# Substitutions in a nanobody directed at BolA

A phenylalanine on a β-strand marks the site examined on the cell division protein BolA from Pseudomonadota. Nearby lie a tryptophan from one helix and a glutamate from another. The binder was a 126-residue nanobody, numbered sequentially along its chain. All structures and binding outcomes were predicted, and none was measured.

Target sequence: MSVQSTIENKLNEALKPAFLEVVNESHQHAGHAHGSTDSHFKAVIVSSAFDGVGMVARHQHVYKILAEMMNNPIHALVLKTYTAEEWQKQQG

Starting nanobody: QVQLVESGGGSVQAGGSLRLSCAASGNFSSIYNFGWFRQAPGKEREGVAALNKRYGITYYADSVKGRFTVSLDNAKNTVYLQMNSLKPEDTALYYCAAGTRRGTVGVGGEPFFDYWGQGTQVTVSA

Structure prediction before any mutation:
């Protein structure tokens, strides 16, 4: 099971999102000390688990879900978190 | 372009089973997620089951978990919803949906489905 699939499984189980996309961006950091093959990820998460929750708290929650993977192998994780309402307003 | 055609609806007594089919045609390779939705009279449409094509991951609404199974036959470009232990509250118009966004879409992800069938009626009598 890939690092990306493991991230997806953990987030899907914990947050039951309406939408989840995980992107491995590690190739953009090849040649750096922390730019190995499974080191840099971006996640877009739309979930009702974020209803009434501030941005810092949302990100802390995600980091807690993925705690075992942070720094082994995940070096950087970029998060875009939304409620369903926030996602719809963004679409126009 | 993707077209979806549902079939397999009908009337059944409580405790019975039905299998819905959703034939997908057109650009099948563009589809990442399938979903089944239902709308009962006077109610809003709700997600029932969802399936991610790449990983085979499935999601179910709590009200149907353990009774309904979504599956995909890639060779036939057909998504199924097996409905067992049917209850009167399962009576609804059932829609098949397909989404073209990368990622996974859960049962609450109605806005992430781009293509919809016309629906097939399921009626469960007491």
């Amino acid at each position: 099971m890939s690092v990306q699939s493991t991230i997806e499984n953990k987030l899907n189980e914990a947050l039951k999102p309406a939408f989840l996309e995980v992107v491995n961006e590690s190739h953009q950091h090849a040649g750096h000390a922390h730019g190995s093959t499974d080191s840099h990820f971006k996640a877009v998460i739309v979930s009702s688990a974020f209803d009434g929750v501030g941005m810092v708290a949302r990100h802390q929650h995600v980091y807690k879900i993925l705690a075992e993977m942070m720094n082994n192998p995940i070096h950087a994780l970029v998060l875009k978190t939304y409620t369903a309402e926030e996602w719809q307003k963004q679409q126009g | 372009q993707v077209q979806l055609v549902e079939s397999g609806g009908g009337s059944v007594q409580a405790g019975g089973s039905l299998r819905l089919s959703c034939a997908a045609s057109g650009n099948f390779s563009s589809i990442y997620n399938f979903g089944w939705f239902r709308q009962a009279p006077g109610k809003e449409r709700e997600g029932v089951a969802a399936l991610n094509k790449r990983y085979g991951i499935t999601y179910y609404a709590d009200s149907v978990k353990g009774r309904f199974t979504v599956s995909l036959d890639n060779a036939k470009n057909t998504v199924y919803l097996q409905m067992n232990s049917l209850k009167p509250e399962d009576t609804a118009l059932y829609y098949c949906a397909a989404g073209t966004r990368r990622g996974t879409v859960g049962v609450g992800g109605e806005p992430f489905f781009d293509y919809w069938g016309q629906g097939t009626q399921v009626t469960v009598s007491a």

Each design was built on, and compared with, the best so far, termed the baseline. All substitutions were in the nanobody.

## Y55R and G106Y

In CDR2, Y55 rested against target E8. In CDR3, G106 made a backbone hydrogen bond with target A18. With both substituted, the design was predicted to bind more strongly and became the baseline. R55 formed a salt bridge with E8, while Y106 kept the backbone bond and spread over target N12, P17, A18, F19 and L20. Binder Y59 lost its hold on N12. Charge pairing and added burial could each have contributed.

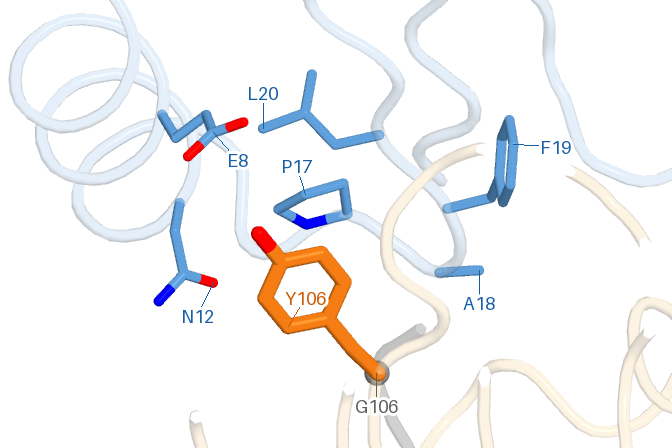
G106Y beside target N12 and P17–L20, with the old side chain gray, the new one orange and target residues blue. The close-ups each come from a single predicted structure, whose polar contacts are dashed; the text follows the consensus of the predictions, so the two can differ.

## R55P, G103F and F112Y

R55 paired with target E8, while in CDR3, G103 skirted target F19–E21 and F112 lay against F19, V46 and W87. These changes seemed to hurt predicted binding greatly. No reliable binding geometry emerged, and the cause could not be assigned.

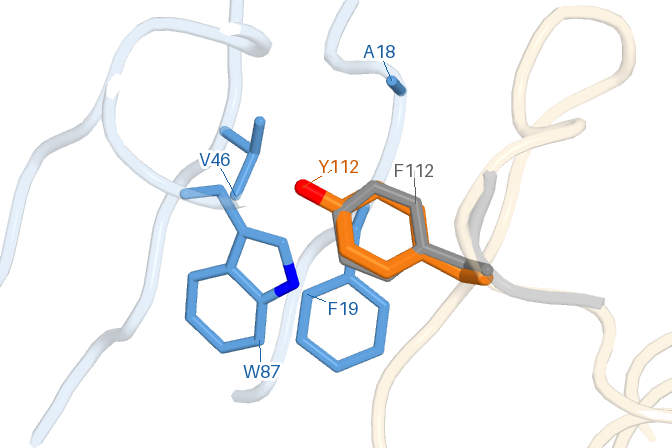
F112Y, superposed on the baseline pose, near target F19, V46 and W87.

## T104E and F112Y

T104 bonded backbone to backbone with target L20, and F112 occupied the hydrophobic patch around target F19. Following these substitutions, the target was expected to be bound far less well. E104 kept the backbone bond but approached the like-charged target E8, Y112 touched A18 in place of V46, and Y106 lost much of its packing. Repulsion or the added hydroxyl may have outweighed a new salt bridge from binder R54 to E8.

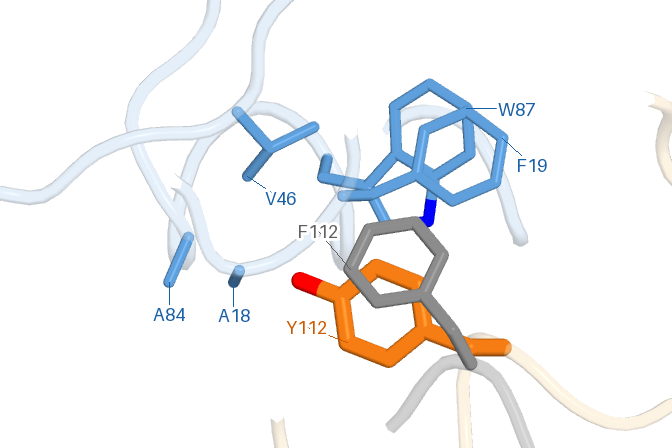
F112Y with target A18, F19, V46 and W87.

## R101L

R101, in CDR3, leaned on target F19 and W87 and hydrogen-bonded to Q91. In the model, leucine appeared to improve binding, and it was carried forward. L101 retained only the F19 contact, while binder F112 gained target A18. A compact nonpolar residue may have suited this aromatic surface better than a flexible, charged one.

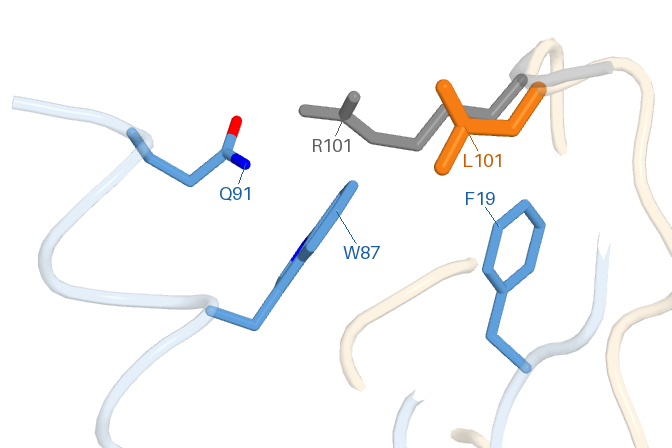
R101L near target F19, W87 and Q91.

## L101I, Y106L and G108V

L101 touched target F19, Y106 covered N12 and P17–L20, and G108 grazed A18. When all three were modified, computed affinity fell sharply. The binder could not be placed reliably. Loss of the ring or crowding by β-branched residues was a possible cause.

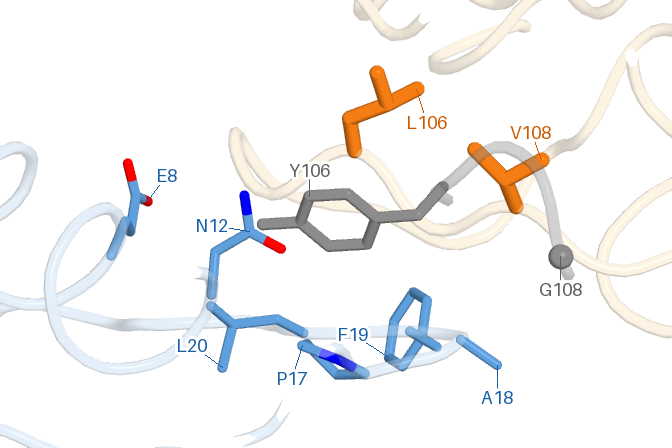
Y106L and G108V, superposed on the baseline pose, near target N12 and P17–L20.

## P111F

P111, in CDR3, only brushed target Q88. The model indicated essentially unaltered binding with phenylalanine, so the baseline stood. The ring settled against Q88, apparently gaining little from that polar neighbour.

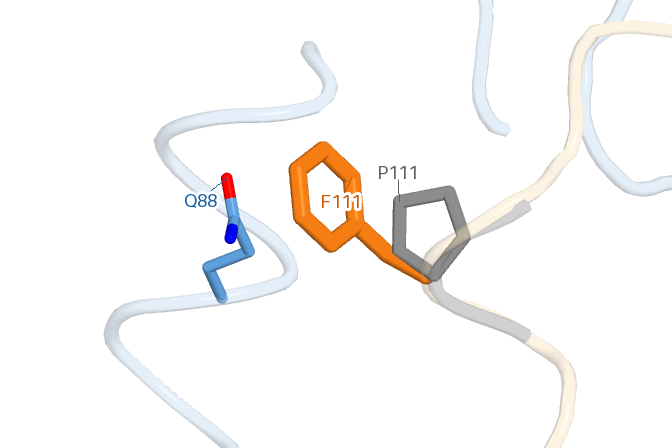
P111F beside target Q88.

## R55T, T104Y and Y106V

R55 engaged target E8 and N9, T104 bonded to the L20 backbone, and Y106 lay across P17–L20. This design was predicted to bind far more weakly. Its placement was uncertain, perhaps because both the positive charge and the ring at 106 were gone.

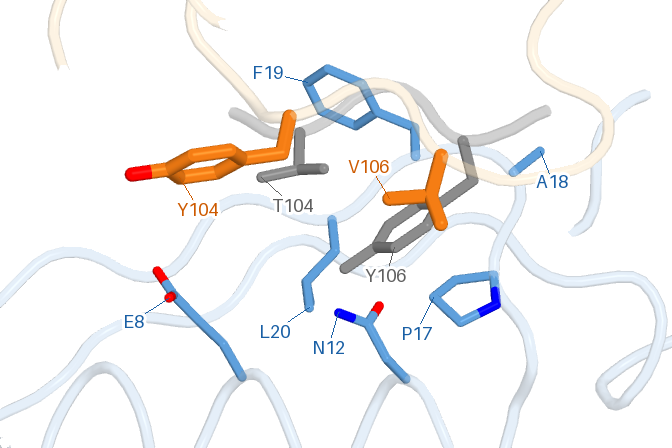
Y106V and T104Y near target E8, N12 and P17–L20.

## Y59E, T104N and Y106T

Y59, in CDR2, was marginally in contact with target N12, while T104 and Y106 bonded to the L20 and A18 backbones. The changes seemed to damage modelled binding severely. Both backbone bonds survived and T106 added a hydrogen bond to the P17 backbone, but the tyrosine's packing vanished and E59 found no stable partner. Hydrogen bonding evidently was not sufficient.

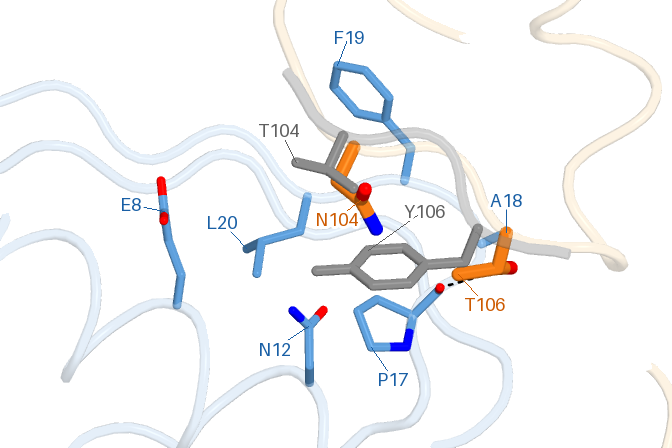
Y106T and T104N near target N12 and P17–L20.

## F112G

F112 nestled among target A18, F19, V46 and W87. Following its replacement with glycine, far poorer binding was predicted. No dependable complex was obtained, probably because the hydrophobic patch was left unfilled.

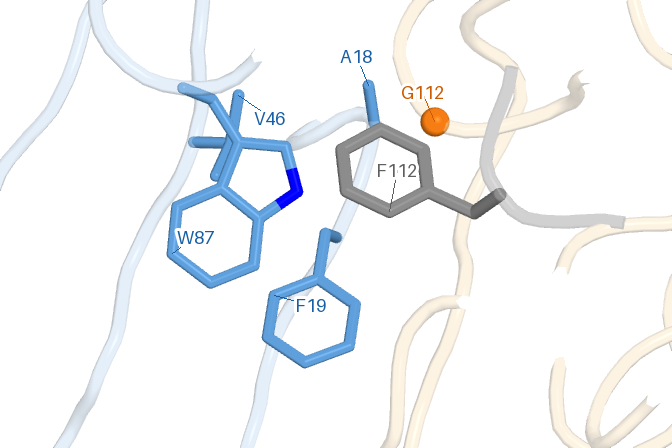
F112G with target A18, F19, V46 and W87.

## F112Q

The same ring, lying against target F19 and W87, was exchanged for glutamine. In the model, this appeared to leave the binder much worse at binding. Its orientation was unresolved, suggesting that a polar amide could not replace nonpolar bulk.

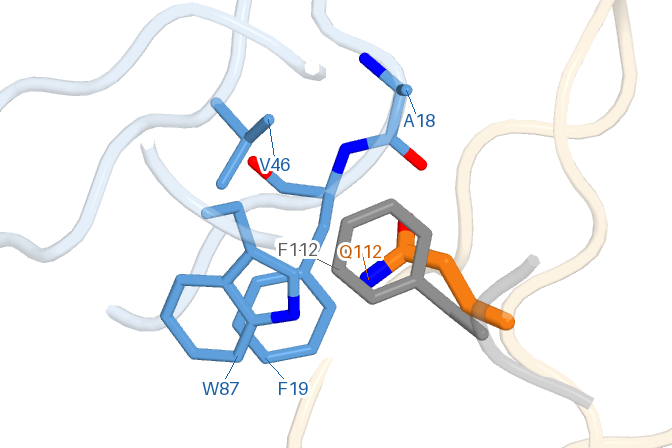
F112Q, superposed on the baseline pose, near target A18, F19, V46 and W87.

## R55Y

R55 formed a salt bridge with target E8 and a hydrogen bond with N9. With tyrosine restored, predicted affinity fell. Y55 made only a hydrogen bond to target Q4, implying that arginine's charge was useful on this helix.

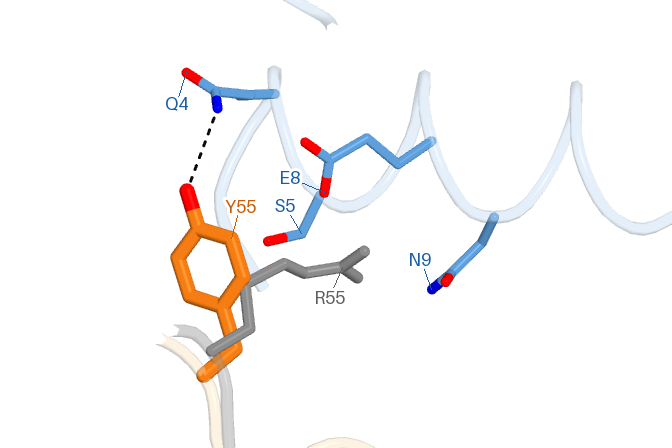
R55Y near target Q4, S5, E8 and N9.

## G103A

G103 passed lightly along target F19, L20 and E21. The model indicated severely impaired binding with alanine. No trustworthy complex resulted. The slight contacts did not explain this, but the loop may have needed glycine's small size or backbone freedom.

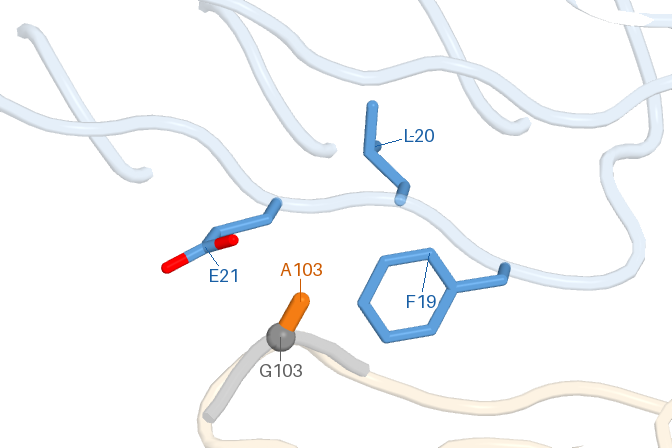
G103A, superposed on the baseline pose, beside target F19–E21.

## T104I, P111F and F112L

T104 bonded to the target L20 backbone, P111 grazed Q88, and F112 contacted A18, F19, V46 and W87. This design was predicted to bind more strongly and became the baseline. I104 kept the backbone bond, and L112 kept A18, F19 and W87. F111 now reached target A18, V46, A84, W87 and Q88, while binder L101 gained W87. Since P111F alone had been neutral, the smaller leucine may have made room for the ring, although I104 could also have contributed.

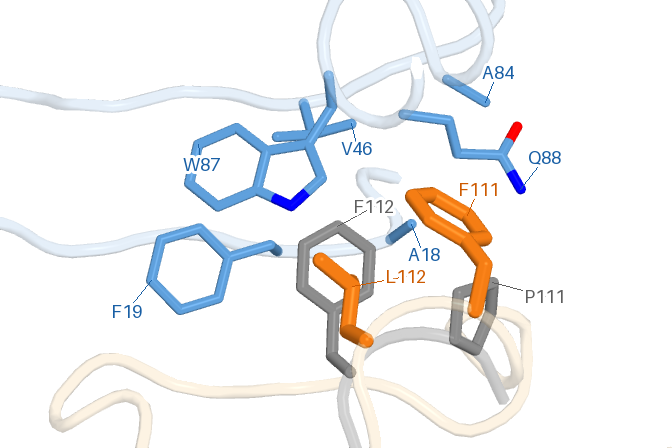
F112L and P111F among target A18, F19, V46, A84, W87 and Q88.

## I57V and D114N

Neither I57 in CDR2 nor D114 in CDR3 had a persistent target contact. The changes seemed to help predicted binding, and both were carried forward. The new residues also stayed clear of the target, while R55 gained target Q4 and F111 lost V46. The contacts offered no clear explanation.

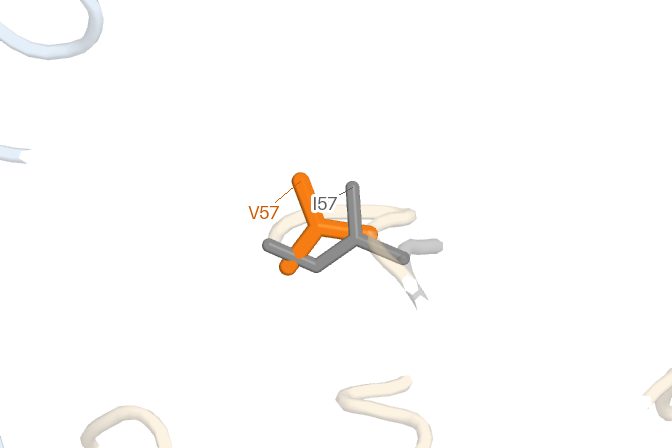
I57V, with no target residue close enough to be drawn.

## G103K

G103 lay just within reach of target F19–E21. Following substitution with lysine, the target was expected to be bound far less well. No credible arrangement emerged, despite the nearby acidic E21. As with alanine, a side chain may have crowded or distorted the loop.

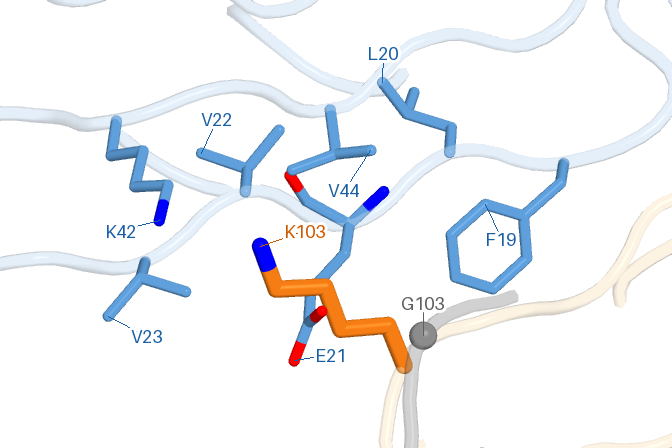
G103K, superposed on the baseline pose, near target F19–V23, K42 and V44.

## I104R and F111T

I104 bonded to the target L20 backbone, and F111 lay against A18, A84 and Q88. In the model, the pair appeared to weaken binding greatly. The interface was undefined, possibly reflecting lost ring packing or a poorly accommodated arginine.

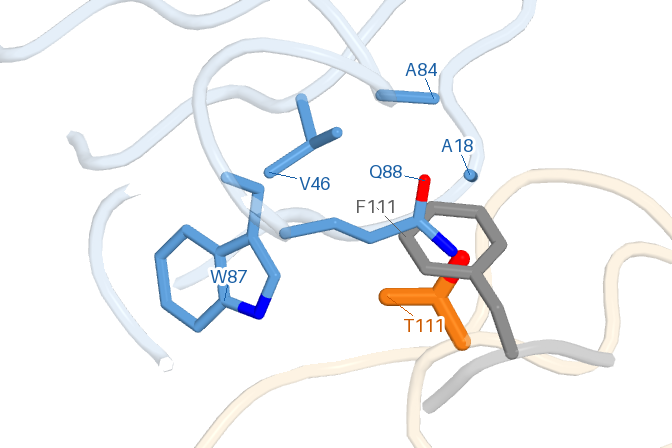
F111T, superposed on the baseline pose, near target A18, A84, W87 and Q88.

## R55D, L101I and G109Y

R55 engaged target Q4, S5 and E8, L101 touched F19 and W87, and G109 skimmed A18. With these modifications, computed affinity dropped steeply. No convincing complex formed. Aspartate might have repelled E8, but the CDR3 substitutions could equally have been responsible.

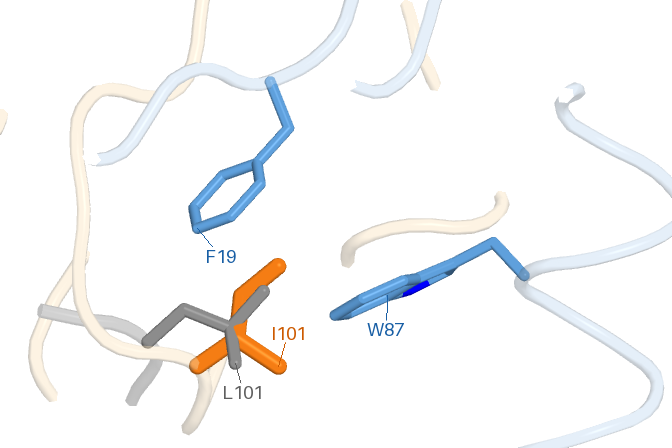
L101I beside target F19 and W87.

## R55Y and F111P

R55 held target Q4, S5 and E8, while F111 covered A18, A84 and Q88. The model indicated greatly impaired binding with both starting residues restored. Y55 merely grazed Q4, as P111 did Q88. The loss exceeded that from R55Y alone on an earlier baseline, suggesting that F111 mattered alongside L112.

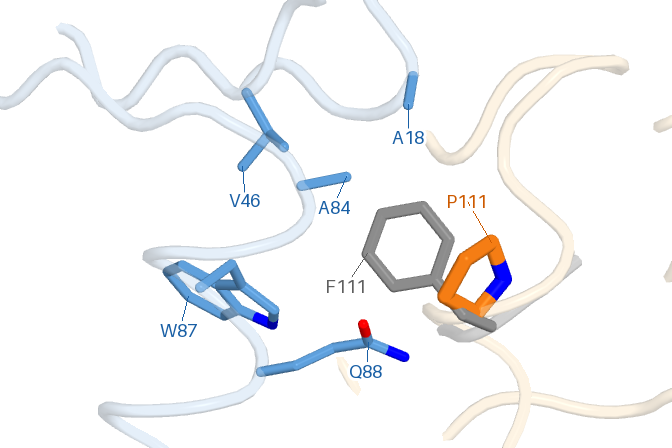
F111P near target A18, A84, W87 and Q88.

## The resulting nanobody

The best design carried Y55R, I57V, R101L, T104I, G106Y, P111F, F112L and D114N. It was predicted to bind far better than the starting nanobody, with a confidently modelled interface.

Final sequence: QVQLVESGGGSVQAGGSLRLSCAASGNFSSIYNFGWFRQAPGKEREGVAALNKRRGVTYYADSVKGRFTVSLDNAKNTVYLQMNSLKPEDTALYYCAAGTLRGIVYVGGEFLFNYWGQGTQVTVSA

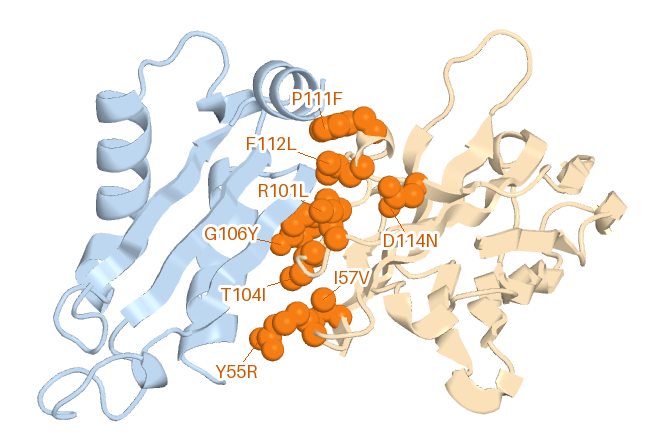
The final complex, with the target pale blue, the binder pale orange and side chains differing from the start as orange spheres.

## What BolA asked of a binder

The predictions favored nonpolar cover for target A18, F19 and W87, supplied by binder L101, V105 and L112, with F111 extending toward A84 and Q88. Position 112 accommodated phenylalanine or, alongside F111 and I104, leucine. Along the target strand, binder residues 104 and 106 made backbone hydrogen bonds to L20 and A18. The preferred designs had threonine or isoleucine at 104 and tyrosine at 106, although neither position was varied alone. Arginine was favored at 55, opposite target E8.

The predictions argued against a side chain at binder G103, against glycine or glutamine at 112, and against giving up the R55 salt bridge. On the weaker evidence of combined substitutions, they also disfavored tyrosine at 112, smaller residues at 106 and acidic side chains near target E8.